# Fitting a nanobody to the strands of an I42 protease inhibitor

A surface made of beta strands poses an awkward chemical problem. Greasy side chains lie beside charged ones and exposed backbone, so a binder has to cover the first without stranding the others away from water. The target here was a protease inhibitor I42 family protein from Burkholderiales, and the binder was a 119-residue nanobody. All structures and outcomes below come from computation, and no affinity was measured.

Target sequence: MPIEISAQDPGASHTLALGDELSLHLDENPTTGYRWQFTQSGAGELALVDDRFVTGSAAPAPGAGGQRVLRFVARKPGEVRLEVANRRAWEPADSALERRVYAILIR

Starting nanobody: QVQLQESGGGLVQSGGSLRLSCAASRNISSFKFMGWYRQAPGNQRELVASISSDGYTYYVDSVKGRFTISRDIAENTVYLQMNSLNPEDTAVYYCKGLLDEGGRLENYWGKGTQVTVSS

Predicted starting complex, target first:
Amino acid sequence: MPIEISAQDPGASHTLALGDELSLHLDENPTTGYRWQFTQSGAGELALVDDRFVTGSAAPAPGAGGQRVLRFVARKPGEVRLEVANRRAWEPADSALERRVYAILIR
Amino acid sequence: QVQLQESGGGLVQSGGSLRLSCAASRNISSFKFMGWYRQAPGNQRELVASISSDGYTYYVDSVKGRFTISRDIAENTVYLQMNSLNPEDTAVYYCKGLLDEGGRLENYWGKGTQVTVSS
């Protein structure tokens, strides 16, 4: 069963079964140079299978923000810290606008 | 720098098969994933299938059992075997690789290859 997580729900613990999908919805305006990046602990318990940018259903204005949607599949059991940071790639990692950490338990 | 080149598209009758190839200019194991996407006229580009750096494959429901993604690391090539094609599979197919370059996630796209399935 797919599980949807938004950036407004940080720090919550989430439990997945093997084969479950997790979609992480992150507000992003890429015209500013700020983009979400992620890291995970462990040995690839979550497989990233899609990365796409979604705007509103109408024709979006140029430069409008939207959501970056990262889709993962739970492929190995374990405990995973999934950290995401909204940062500019050319700046140090500690300069991120926003960071979130999700605790994921895969059983 | 990073280049992806698709080949294998074409015109095929309903029920037929095609095999798409995507040759990469760098080691395909270095991408976080590589995948096939497609775009029909008037639609958004959508995921078809992806393969992770360690070989995990993923398919969207509409192609499961008909399409197979695979790779040949020695040839730096990702494939999409498409069987039991129907007209709804008609689209431009794009190869994509997601690379982490020093903390920056970058999507690299091929130019696309047309697949046309006649009824």

Numbering runs sequentially along each chain, not by an antibody scheme. In the starting model, the nanobody's CDR1, CDR2 and framework gathered around target residues 47 to 51, while CDR3 reached toward the target's Gln37, Phe38 and Ala89. Each mutant was compared with the parent sequence, the best design up to that point. Edited residues always belong to the nanobody.

## CDR3 near the target's Ala89

With Arg104 to His in CDR3, the mutant ranked better and became the parent sequence. Arginine had rested only on the target's Ala89. Histidine lay against Arg35, Arg87, Arg88 and Ala89, and hydrogen bonded to the Ala89 backbone. A mostly neutral ring probably suited this arginine-rich patch better than another positive charge.

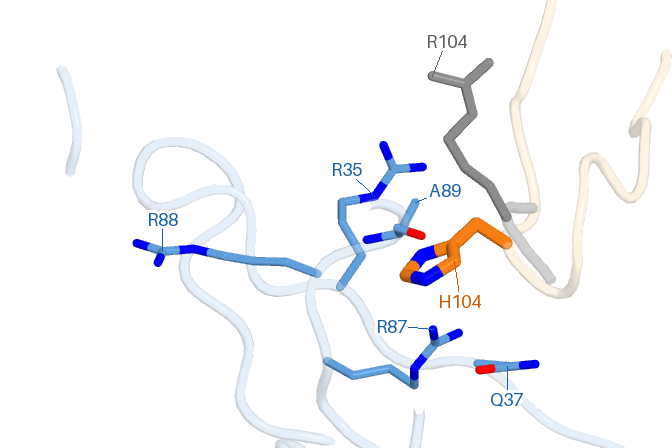
Arg104 to His near target Arg35, Arg87 and Ala89, with the old side chain gray, the new one orange and target residues blue. These views use one predicted model apiece and draw its polar contacts as dashes; the discussion ignores those that don't recur across predictions.

## Around the target's Val49 and Arg75

Phe33 to Tyr in CDR1, with Asp54 to Trp and Tyr56 to Phe in CDR2, gave a far poorer predicted binder. Phe33 had covered target residues 48 to 51, Asp54 had paired with Arg75, and Tyr56 had touched Ala47, Val73 and Arg75. Tryptophan could not supply that salt bridge, but the mutant had no reliable pose, and no single edit could be blamed.

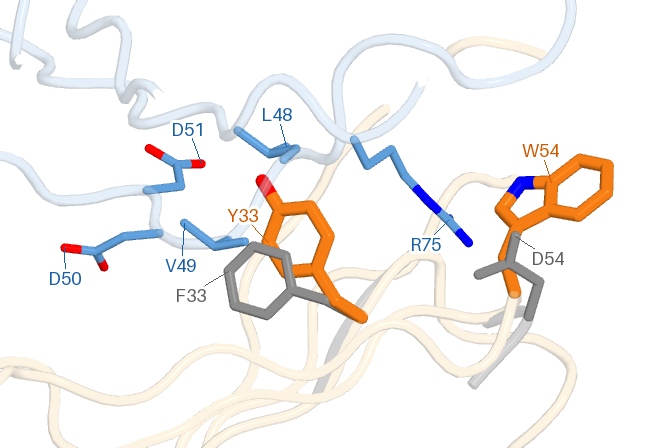
Phe33 to Tyr and Asp54 to Trp, overlaid on the parent's pose near target Leu48, Asp50 and Arg75.

Tyr58 to Phe, alone in CDR2, ranked far worse. The tyrosine had leaned on the target's Glu21, Val49 and Val73 and hydrogen bonded to Glu21. Removing just its hydroxyl left the complex without a dependable model, suggesting that this bond was an anchor.

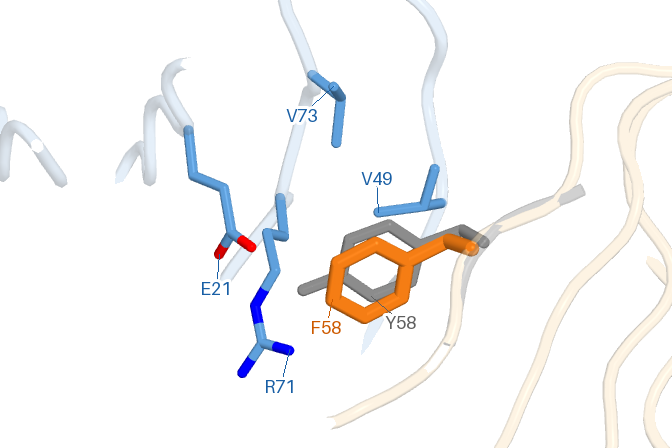
Tyr58 to Phe, overlaid on the parent's pose near target Glu21, Val49, Arg71 and Val73.

Predicted binding was much weaker with Ser50 to Lys, Tyr56 to Val and Tyr58 to Arg, all in CDR2. Together they removed two rings that covered the target's hydrophobic residues and a serine that bonded to its Val49 backbone. They also added positive charge near Arg71 and Arg75. With no trustworthy pose, these possible causes stayed entangled.

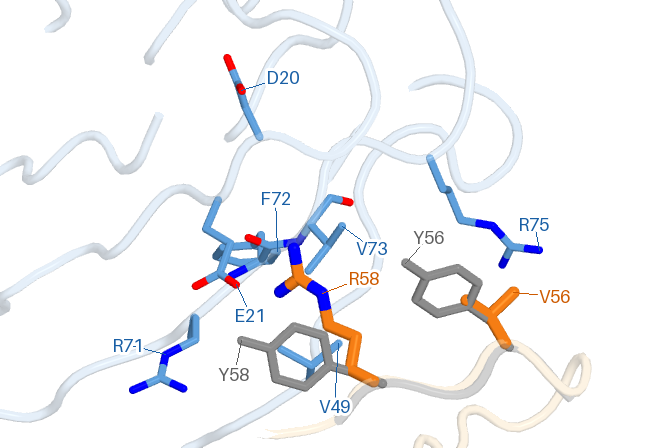
Tyr58 to Arg and Tyr56 to Val, overlaid on the parent's pose near target Glu21, Val73 and Arg75.

The mutant combining Asp54 to Gly and Tyr56 to Thr with CDR3's Leu105 to Val was greatly inferior by the score. Leu105 had touched the target's Phe38, and its backbone had bonded to Arg35 and Arg68. Every edit shortened a contacting side chain, and glycine could not pair with Arg75, though the model was too uncertain to show what mattered.

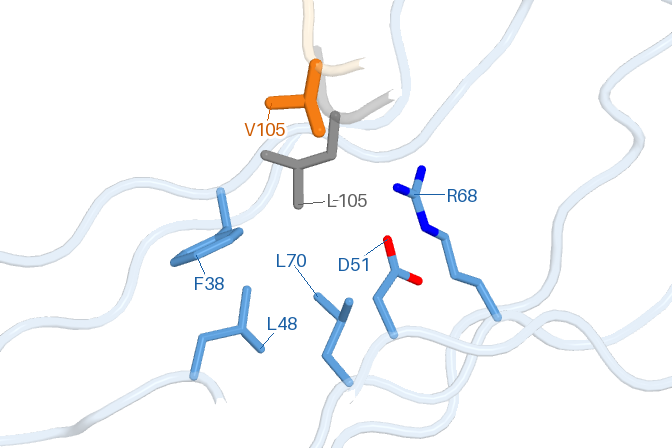
Leu105 to Val, overlaid on the parent's pose near target Phe38, Leu48 and Arg68.

Ser50 to Asp by itself also ranked far worse, and its placement was unresolved. The serine had hydrogen bonded to the target's Val49 backbone. A carboxylate there would plausibly be partly buried and repelled by the target's Asp50.

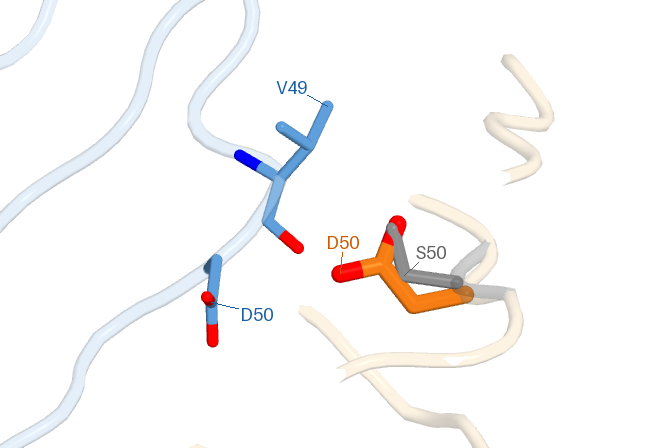
Ser50 to Asp, overlaid on the parent's pose beside target Val49 and Asp50.

Phe33 to Lys with CDR3's Gly103 to Tyr was expected to be a much weaker binder. Lysine replaced the ring over the target's Leu48 and Val49, while tyrosine added bulk where glycine had only grazed Gln37 and Phe38. Either might have disrupted the fit, and no credible pose emerged.

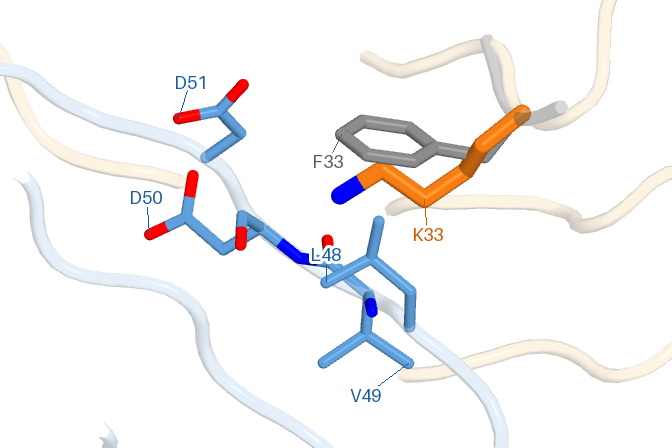
Phe33 to Lys, overlaid on the parent's pose near target Leu48, Val49, Asp50 and Asp51.

## The target's Arg35 to Phe38 strand and Leu48

Ser52 to Asp in CDR2 plus His104 to Phe made a better predicted binder, and both edits were carried forward. Phe104 gave up histidine's hydrogen bond but spread across the target's Arg35, Trp36, Gln37, Arg87 and Ala89. The backbones of nanobody Gly102 and Gly103 gained bonds to Gln37 and Phe38. Asp52, like the serine, only brushed Arg75, and Asp54 lost its salt bridge. The new contacts pointed toward CDR3, although neither edit was tested alone.

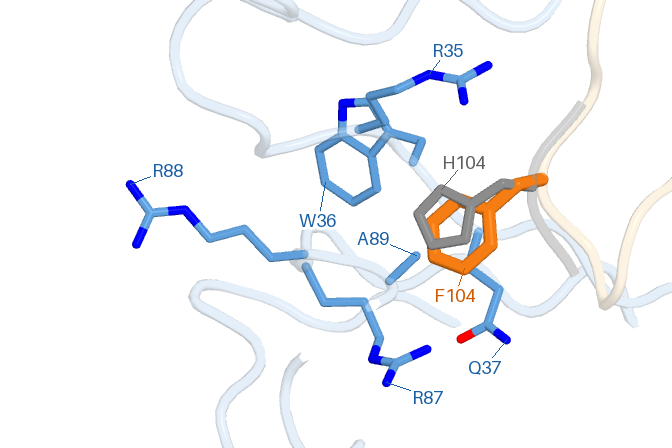
His104 to Phe among target Arg35, Trp36, Gln37, Arg87 and Ala89.

Phe33 to Asn left the ranking about the same and was not kept. The ring's contacts with the target's Leu48, Val49 and Asp50 gave way to a hydrogen bond with the Leu48 backbone, apparently an even trade.

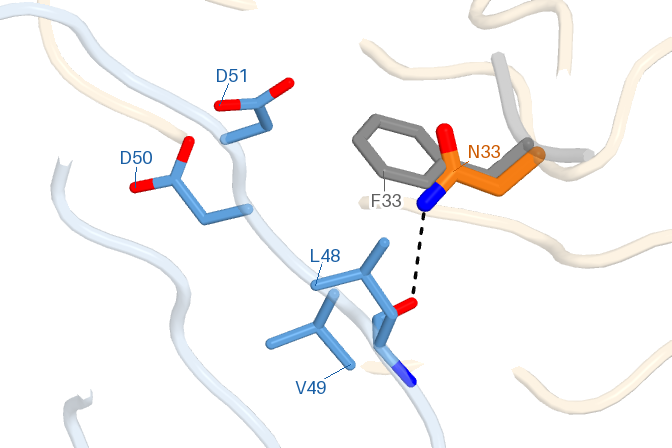
Phe33 to Asn beside target Leu48, Val49 and Asp50.

With Leu105 to Arg, predicted binding was far weaker. Arginine still touched the target's Phe38, formed a salt bridge with Asp51 and bonded to Trp36 and Gln37. However, leucine's backbone bonds disappeared, as did those of Gly102 and Gly103. The new side-chain contacts seem to have cost the loop its fit against the strand.

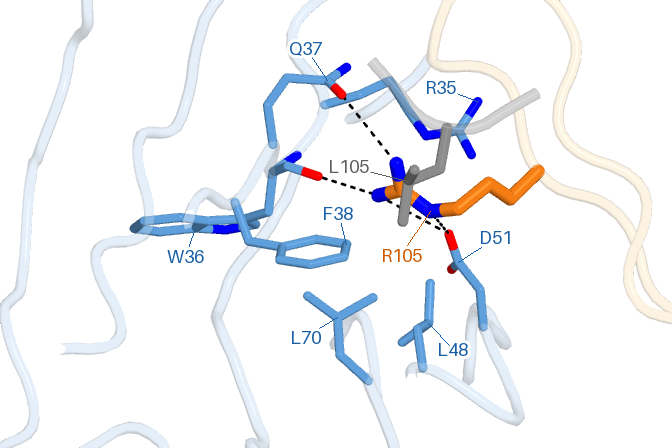
Leu105 to Arg near target Trp36, Gln37, Phe38 and Asp51.

A mutant carrying Phe33 to Asn, Tyr56 to Phe and CDR3's Leu98 to Ile was superior by the score and became the parent sequence. Asn33 again bonded to the target's Leu48 backbone. Phe56 kept Ala47 and Arg75 while exchanging Val49 for Val73, and Ile98 touched Leu48 where leucine had touched Asp51. Asp54 regained its bridge to Arg75, though Ser50 lost its hydrogen bond. Since Asn33 alone had been neutral, the gain probably involved one or both hydrophobic edits.

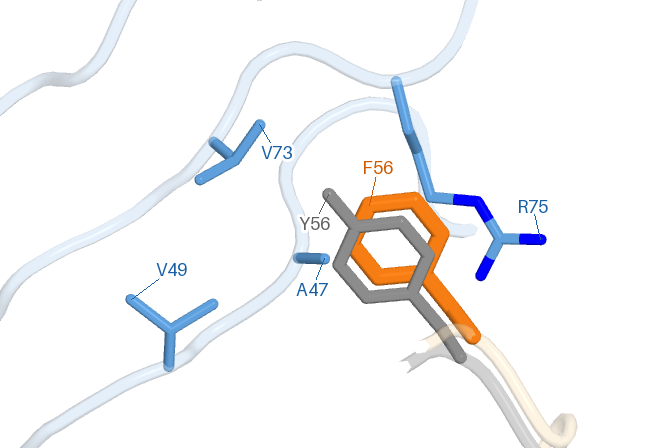
Tyr56 to Phe near target Ala47, Val49, Val73 and Arg75.

## Side chains along target residues 47 to 51

Ser50 to Phe with Phe56 to Asp ranked worse. Phe50 made more contact with the target's Val49 than serine had, but Asp56 abandoned Ala47 and Val73 and scarcely reached Arg75. The nanobody's Asp52 and Asp54, both paired with Arg75 in the parent, lost those bridges. A third acid may have crowded them, or the new ring may have shifted the loop.

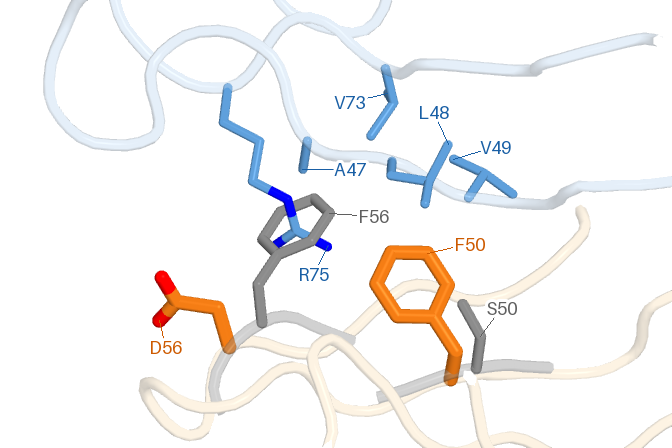
Phe56 to Asp and Ser50 to Phe near target Ala47, Val49, Val73 and Arg75.

Ile98 to Ala together with Leu105 to Ile produced a poorer predicted binder. Alanine no longer reached the target's Leu48, and Ile105 kept the backbone bond to Arg35 but lost contact with Asp51. The nanobody's Lys96 also let go of Asp50 and Asp51, suggesting that the changed packing unsettled neighboring polar contacts.

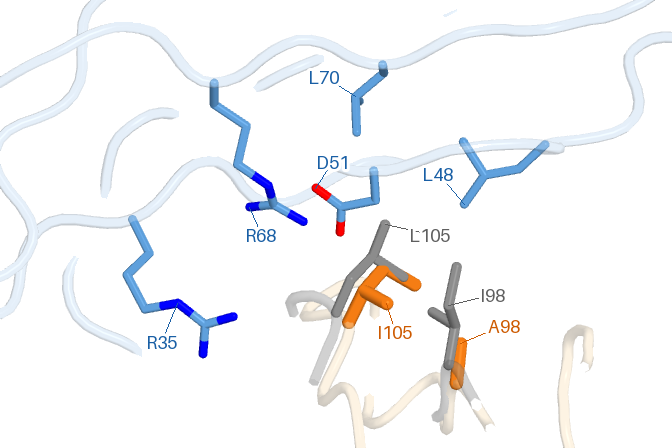
Leu105 to Ile and Ile98 to Ala near target Arg35, Leu48 and Asp51.

Predicted binding was essentially unchanged by Asn33 to Ser, so the parent stayed. Serine made the same bond to the target's Leu48 backbone, and either small polar residue seemed sufficient.

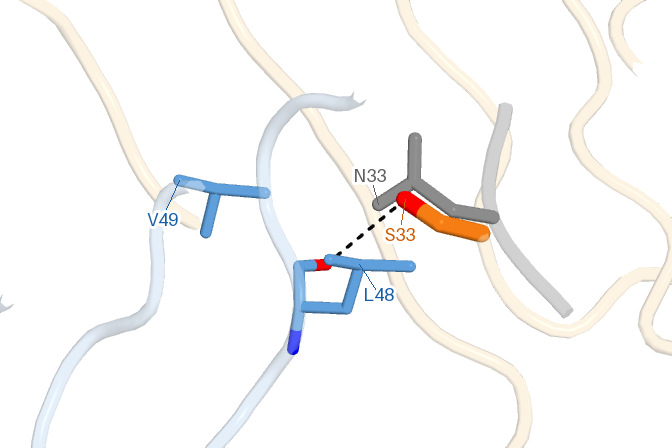
Asn33 to Ser beside target Leu48 and Val49.

## The target's Arg87 patch and acidic pair

Phe104 to Ser was inferior by the score. A hydrogen bond to the target's Gln37 replaced the ring's broad contact from Arg35 to Ala89, and presumably could not repay the lost surface.

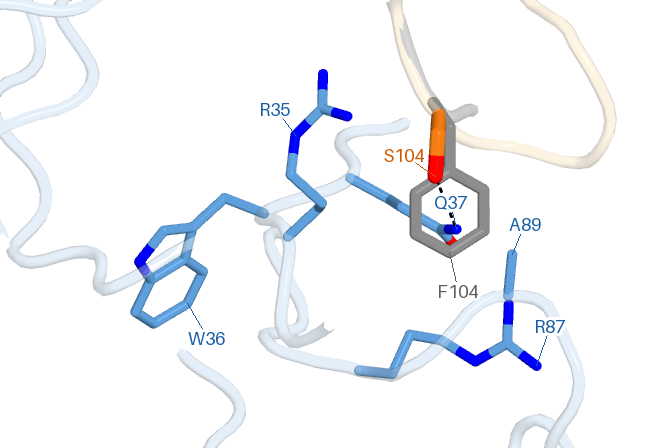
Phe104 to Ser near target Arg35, Gln37, Arg87 and Ala89.

Lys32 to Glu and Asn33 to Val in CDR1, with Phe104 to Tyr, ranked worse. Glu32 lost lysine's contact with the target's Leu48, and Val33 traded the backbone bond for contact with Leu48 and Val49. Tyr104 kept most of the ring's contacts and added hydrogen bonds to Arg87, so the decline could not be pinned on the tyrosine.

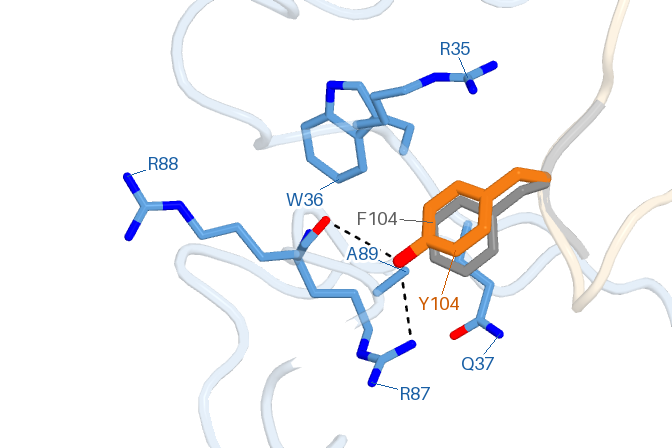
Phe104 to Tyr among target Arg35, Trp36, Gln37, Arg87 and Ala89.

Phe104 to Arg with Asn107 to Leu, both in CDR3, was expected to be a far weaker binder. Arginine again touched only the target's Ala89, echoing the starting design. Leucine lay against Asp51 but could not replace asparagine's hydrogen bond to it. Both changes may have contributed.

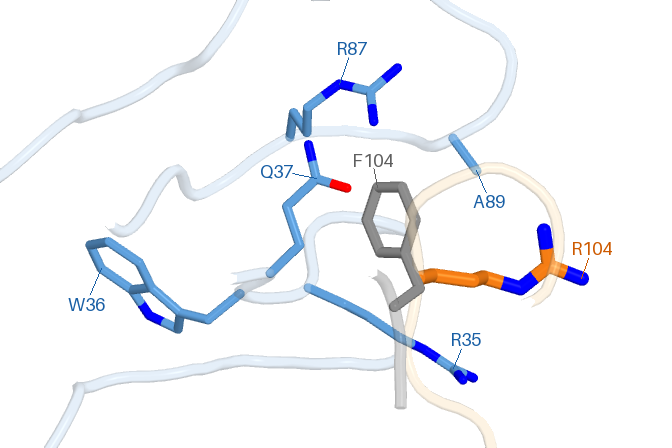
Phe104 to Arg near target Arg35, Gln37, Arg87 and Ala89.

Lys96 to Tyr, at the base of CDR3, made predicted binding weaker. Lysine had formed a salt bridge with the target's Asp50 and a bond to the Asp51 backbone. Tyrosine bonded to the Val49 backbone instead, probably a poor substitute for positive charge beside two acids.

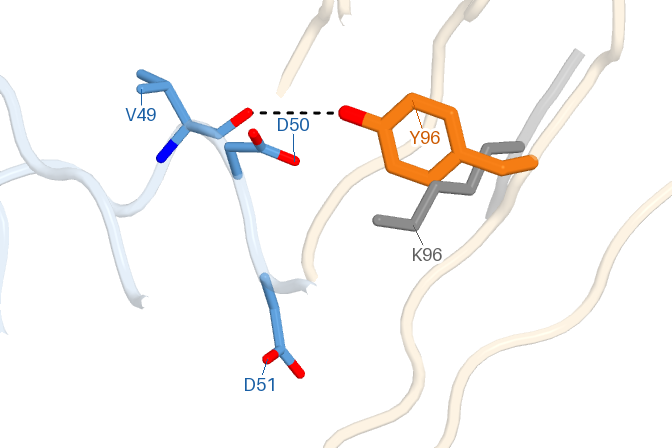
Lys96 to Tyr beside target Val49, Asp50 and Asp51.

Ser50 to Thr with CDR3's Gly102 to Leu ranked level with the parent and was not adopted. Threonine, like serine, only skimmed the target's Val49. Leu102 kept the bond to Gln37, which used the nanobody's backbone and so needed no particular side chain.

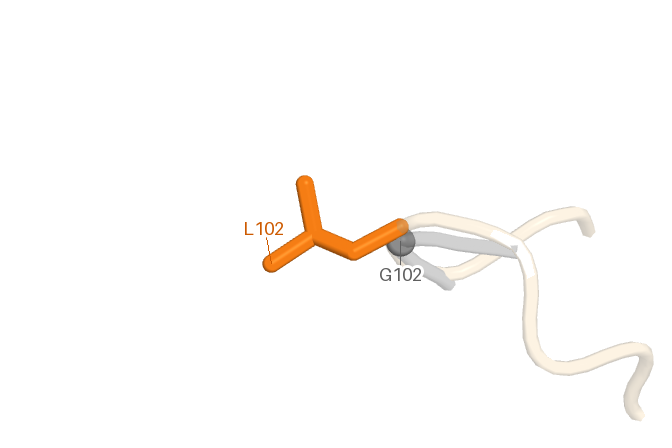
Gly102 to Leu, with no target residue close enough to be drawn.

## What the target wants

The best design overall carried Phe33 to Asn, Ser52 to Asp, Tyr56 to Phe, Leu98 to Ile and Arg104 to Phe. It ranked far better than the start, with a confidently predicted interface.

Final nanobody: QVQLQESGGGLVQSGGSLRLSCAASRNISSFKNMGWYRQAPGNQRELVASIDSDGFTYYVDSVKGRFTISRDIAENTVYLQMNSLNPEDTAVYYCKGILDEGGFLENYWGKGTQVTVSS

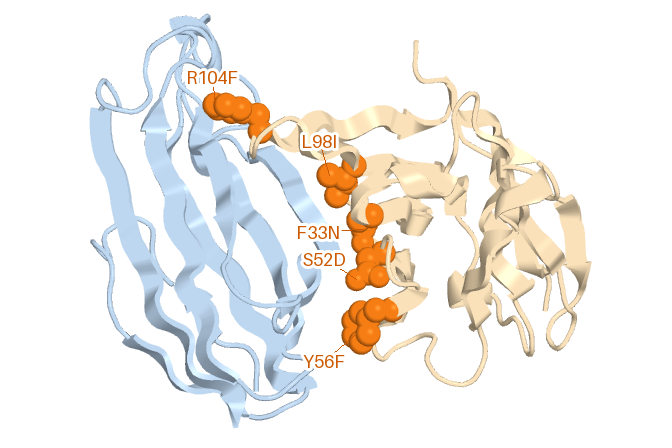
The whole final complex, with the target pale blue, the nanobody pale orange and side chains that differ from the start as orange spheres.

The predictions favored a ring at nanobody position 104 over the target's Arg35 and Arg87 patch, with Leu105 and backbone bonds holding CDR3 along the strand. They favored Tyr58 with its hydroxyl toward Glu21, and Lys96 against the target's Asp50 and Asp51. With less direct evidence, they supported Phe56 over Ala47 and Val73, Ile98 on Leu48, Asn107 at Asp51, and acids at 52 and 54 facing Arg75.

Position 33 accepted small polar residues that could bond to the target's backbone, and position 50 appeared best left small and uncharged. The models argued against arginine at 104 or 105, aspartate at 50, and any new salt bridge that came at the cost of CDR3's backbone bonds.